The binder covers a mostly helical surface of a DUF1905 domain-containing protein from Robiginitalea, where hydrophobic side chains lie among charged and polar ones.

Target sequence: MIRSPEFETTLQDTHALALPDAVVRPFVEKDMRRVVVCARFEGKSVRYHAALQKRHGAFYIMFNRKNQKSLGVFPNDYFTVRLEEDQTEFGVDLPPELEEVFRQDTDALEMFRQLTPGACRSVIYWVRGVASPQRRIERSLTVSRRLHQGAKTASDLVKGKPD

Starting binder: SDLSNEDMKEFMKAFKKVISSISSSSSSSSDSSDDALFKLFRYLMRYFMPKNDNEEDIRLFIKLFIQARRALR

The binder's helix 2 runs along target residues Q134, I137, E138, L141 and R145 and reaches D163 at the target's tail. Helix 3 shares I137 and L141 and extends across the target's E97 to D105. All structures and binding effects here are computational estimates, and only experiments could confirm them.

Each round mutates the binder and compares the result with the current lead, initially the starting design.

## Round 1: R46K

R46K leaves predicted affinity about the same. The helix 2 arginine only grazes the target's Q134, and lysine makes no lasting contact, so the side chain seems to have little to lose. A hydrogen bond from the binder's P50 backbone to Q134 also disappears. The starting design remains the lead.

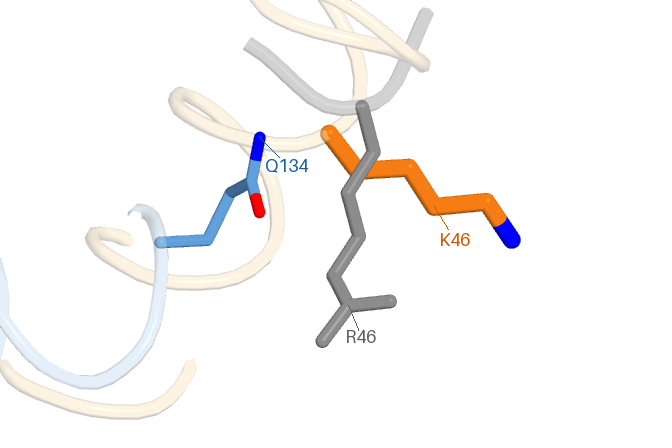
R46K near Q134, with the old side chain in gray, the new one in orange and target residues in blue. In every panel, a dashed line is a polar contact in that particular model; a bond that most other predictions lack is treated as absent in the text.

## Round 2: R70Y

With R70Y, predicted affinity is essentially unchanged. Arginine in helix 3 hydrogen-bonds to the backbone of the target's Q104, whereas tyrosine finds no stable partner. A new salt bridge from binder R59 to target E99 may compensate. The mutation is not kept.

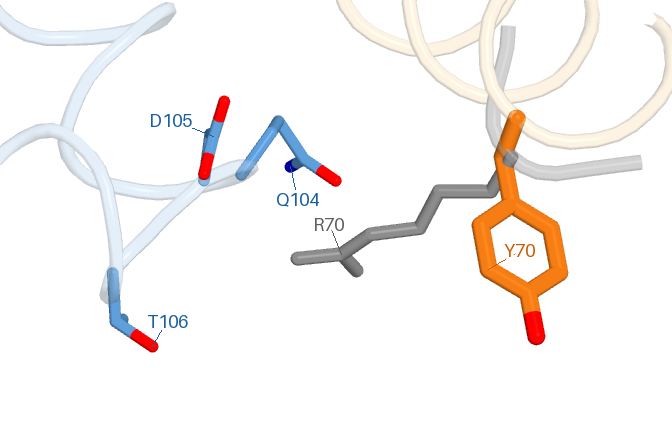
R70Y beside the target's Q104, D105 and T106.

## Round 3: M45K and R73L

Together, M45K and R73L produce no clear change in predicted affinity. In helix 2, methionine rests against the target's Q134 and I137; lysine trades this packing for a hydrogen bond to Q134. At the binder's end, leucine gives up arginine's contact with target H148. Gains and losses may cancel, and neither mutation is retained.

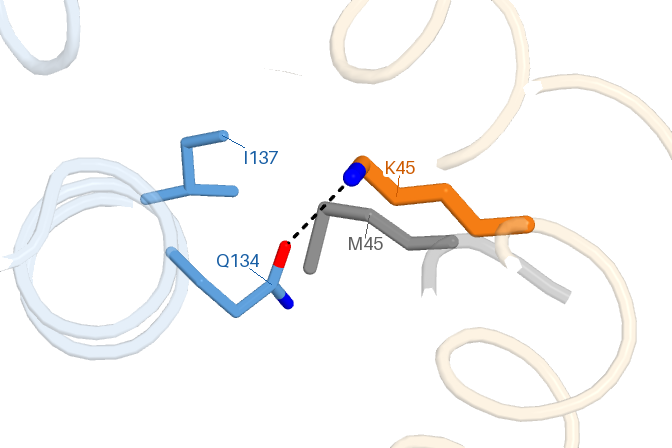
M45K with the target's Q134 and I137.

## Round 4: R46Y and F65Y

Predicted affinity increases with R46Y and F65Y. Where arginine only brushed the target's Q134, Y46 lies against it and hydrogen-bonds to target E138. This suits tyrosine, which offers a flat packing surface tipped with a hydroxyl. In helix 3, Y65 keeps phenylalanine's contact with target L141. Binder D35 also gains a salt bridge to target R145.

The contacts suggest a role for Y46, but the gain belongs to the pair, and both enter the current lead.

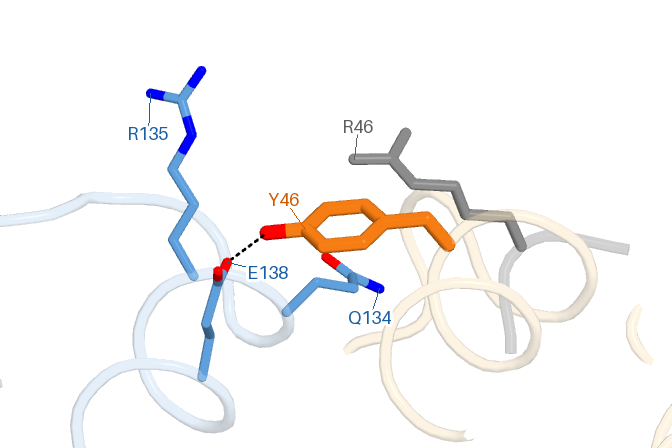
R46Y with the target's Q134, R135 and E138.

## Round 5: R42Y and I66L

Combining R42Y with I66L decreases predicted affinity. R42 in helix 2 lies along the target's E138 and forms a salt bridge with it; uncharged tyrosine keeps neither interaction. In helix 3, leucine at 66 still meets target V101 and Q104 but exchanges D105 for L141. The binder's D35 and F38 also lose hold of target R145. Either mutation could be responsible, and both are dropped.

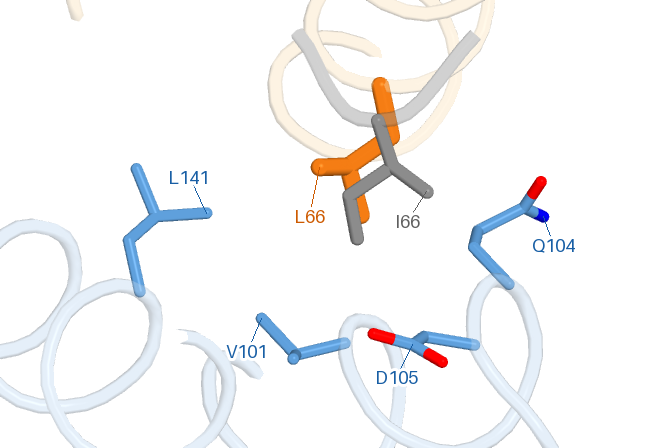
I66L among the target's V101, Q104, D105 and L141.

## Round 6: P50Y and K63Y

Predicted affinity decreases when P50Y and K63Y are introduced. Loop position 50 skims the target's Q134 before and after, and helix 3 position 63 stays against target Q104, so these contacts do not explain the decline. Removing proline may loosen the loop, since the binder's N52 loses its backbone hydrogen bond to Q134. The current lead stands.

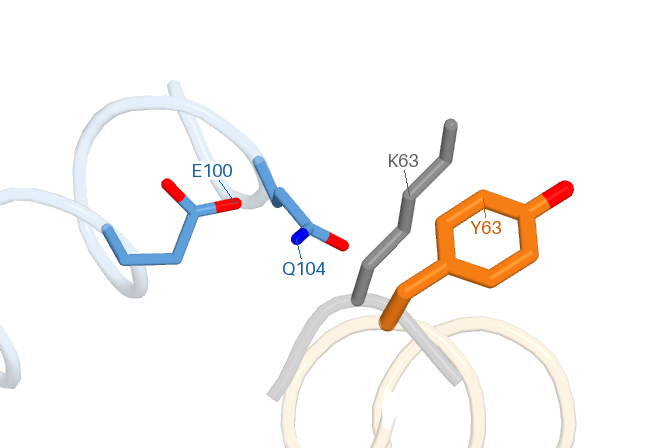
K63Y beside the target's E100 and Q104.

## Round 7: M45L

M45L increases predicted affinity. Leucine preserves methionine's contacts with the target's Q134 and I137 and also reaches E138, while the neighboring binder Y46 settles against E138 too. Leucine favors helices and is less flexible than methionine, so it may fill this site at a lower cost in lost motion. M45L joins the current lead.

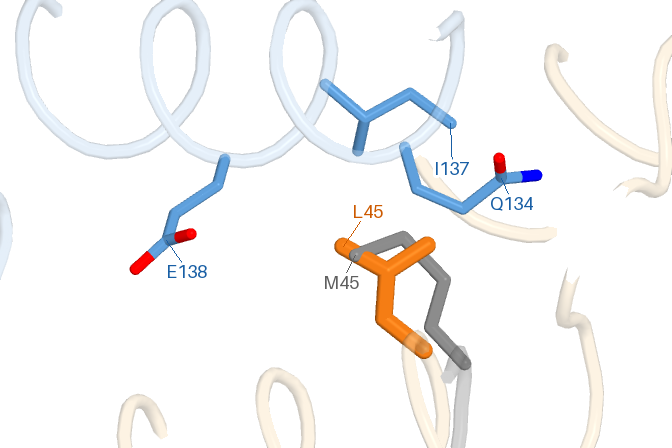
M45L with the target's Q134, I137 and E138.

## Round 8: D34M and R42Q

The pair D34M and R42Q decreases predicted affinity. Both helix 2 positions lose their charge and their regular contact with the target. D34 gives up a salt bridge to target R145, while R42 gives up its salt bridge to E138 and its hydrogen bonding to the backbone of P162 and D163. This round cannot separate their effects, and neither is kept.

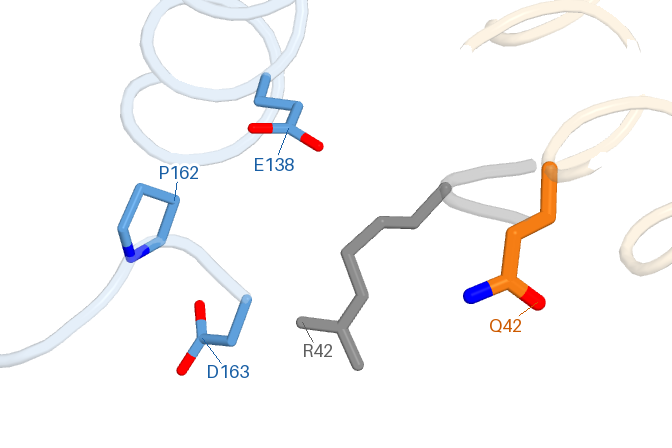
R42Q with the target's E138, P162 and D163.

## Round 9: Y46K and K63R

With Y46K and K63R, predicted affinity decreases sharply. Y46 lies against the target's Q134, R135 and E138 and hydrogen-bonds to E138, whereas lysine only grazes Q134, echoing its lack of grip in round 1. R63 keeps the contact with target Q104 and adds a salt bridge to E100. Losing the tyrosine is the likelier cause, although both positions change. The pair is discarded.

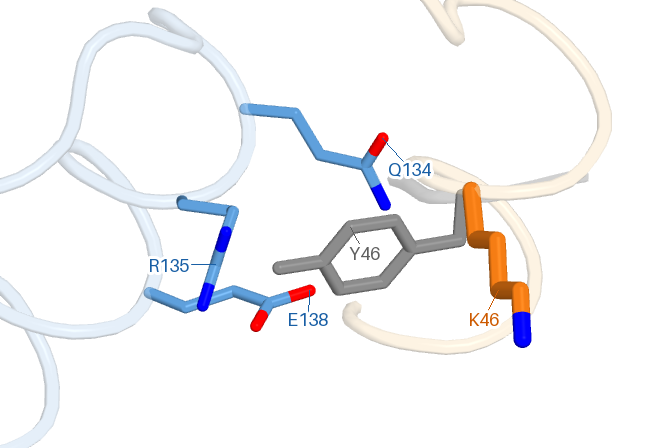
Y46K with the target's Q134, R135 and E138.

## Round 10: D34M

On its own, D34M brings a large decrease in predicted affinity. Aspartate forms a salt bridge with the target's R145, which neutral methionine merely brushes. Binder F38 also leaves target L141, and binder L45 leaves E138. The acid may help position helix 2 as a whole, which would also fit round 8. D34 stays.

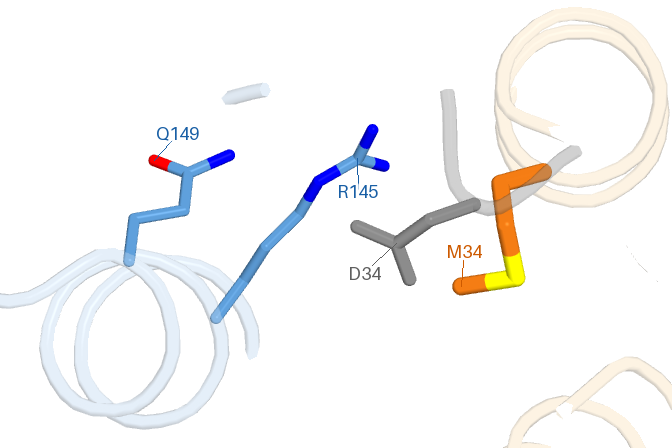
D34M near the target's R145 and Q149.

## Round 11: N54S and I66L

Predicted affinity decreases steeply with N54S and I66L. Loop position 54 has no persistent target contact as either residue. At 66, leucine again trades the target's D105 for L141 while keeping Q104, and binder D34 loses its salt bridge to R145.

Both designs containing I66L fare worse, so isoleucine's shape may fit better here. However, N54S could also disturb the loop leading into helix 3. Neither is carried forward.

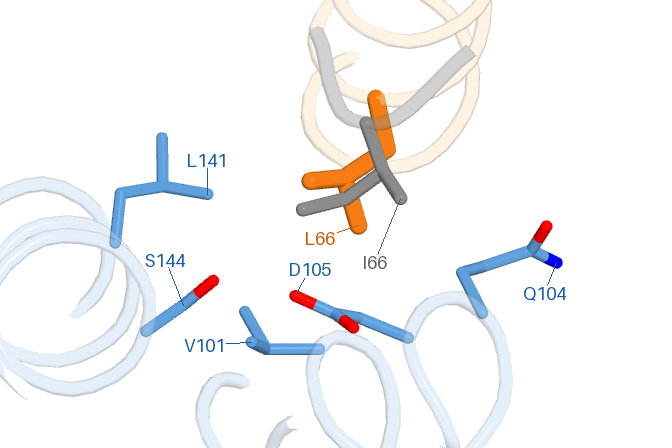
I66L with the target's V101, Q104, D105, L141 and S144.

## Round 12: R42Q

R42Q alone leaves predicted affinity roughly level. Glutamine loses arginine's salt bridge and its bonds to the target's tail, but this time it hydrogen-bonds to target E138. A flexible, neutral donor apparently suffices, which points to D34M as the main problem in round 8. The current lead keeps R42.

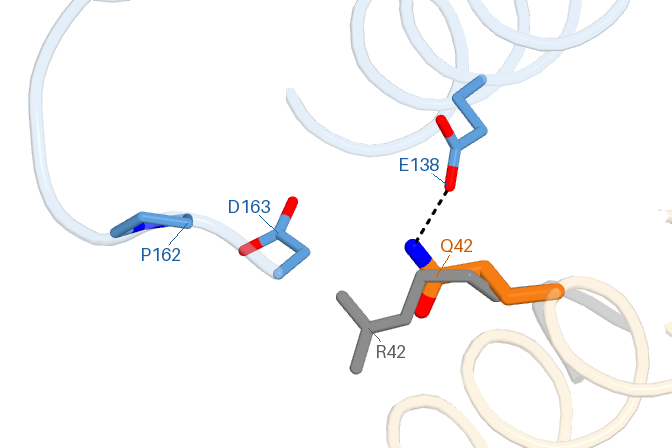
R42Q with the target's E138, P162 and D163.

## Round 13: R42H

R42H decreases predicted affinity by a wide margin. Histidine holds none of arginine's contacts with the target's E138, P162 and D163, and the binder's D34 and D35 lose their salt bridges to R145. Like tyrosine in round 5, this ring may be unable to aim a donor at E138 as arginine and glutamine can. The mutation is set aside.

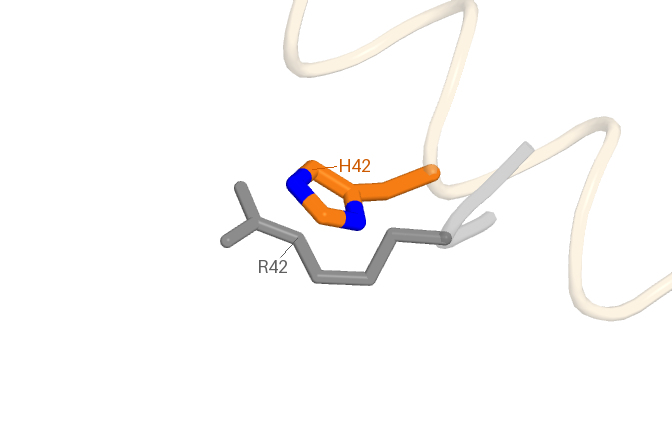
R42H with the old binder laid onto the new pose, and no target residue close enough to be drawn.

## Round 14: K51G

Predicted affinity holds about steady with K51G. The loop lysine only skims the target's Q134, while glycine hydrogen-bonds to it through the backbone. Added flexibility may offset the new bond, and the current lead is unchanged.

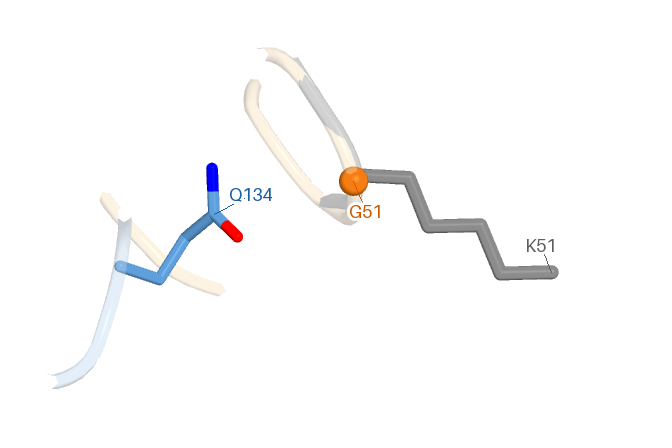
K51G beside the target's Q134.

## Round 15: F61L

Predicted affinity increases with F61L. In helix 3, phenylalanine presses against the target's I137 and the smaller leucine hardly reaches it, so direct contact does not explain the gain. Nearby, binder F41 now meets target I137 and L141, and binder I58 meets P133, although L45 leaves E138 and I62 leaves L141. Removing the ring may give its neighbors room to seat better. F61L enters the current lead.

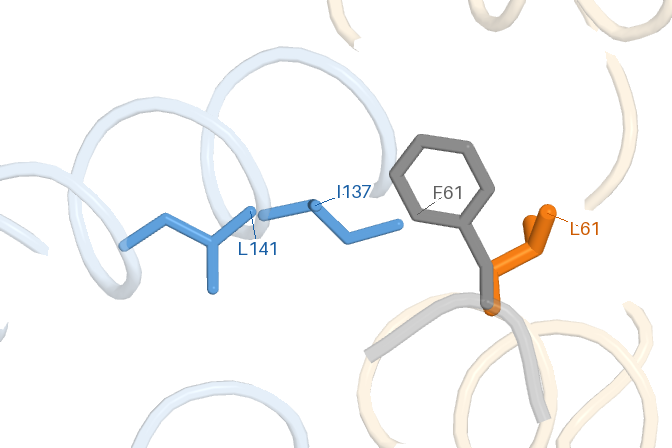
F61L with the target's I137 and L141.

## Round 16: K63R

K63R makes no appreciable difference to predicted affinity. Arginine rests against the target's Q104 just as lysine does, without the salt bridge to E100 seen in round 9. Although the lead has since changed, this supports attributing that round's loss to Y46K. K63 is retained.

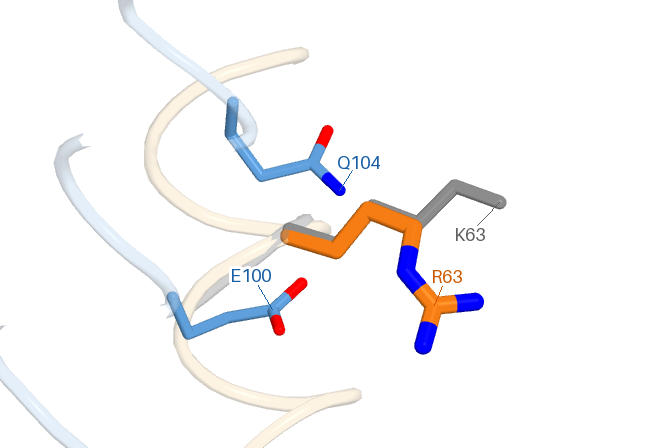
K63R beside the target's E100 and Q104.

## What this target wants

The best design is the lead from round 15, carrying M45L, R46Y, F61L and F65Y. Its interface is modelled with confidence, and its predicted affinity is far higher than that of the starting design.

Final binder: SDLSNEDMKEFMKAFKKVISSISSSSSSSSDSSDDALFKLFRYLLYYFMPKNDNEEDIRLLIKLYIQARRALR

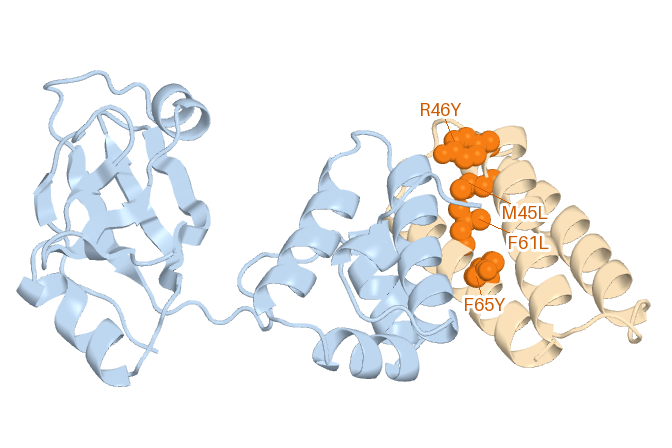
The final complex, with the target in pale blue, the binder in pale orange and side chains that differ from the start as orange spheres.

The predictions favor a hydrophobic center, with binder F38, F41, L45, I58, I62 and Y65 covering the target's I137 and L141, and I66 against V101. Leucine is preferred to methionine at 45 and to phenylalanine at 61, so more bulk is not always helpful.

Around this center, they favor polar groups matched to the target. E138 is served by tyrosine at binder position 46 and a flexible donor, arginine or glutamine, at 42. Target R145 favors nearby acids: D35 makes the salt bridge in the final model, while replacing D34 is costly in an earlier lead. The binder's loop backbone bonds to target Q134, and binder R69 and R70 hold the edge around target Q104, D105 and S144.

The predictions argue against methionine at binder position 34, histidine at 42 and exchanging Y46 for lysine. R42Y, I66L, P50Y, K63Y and N54S also deserve caution, though each appears only in combination.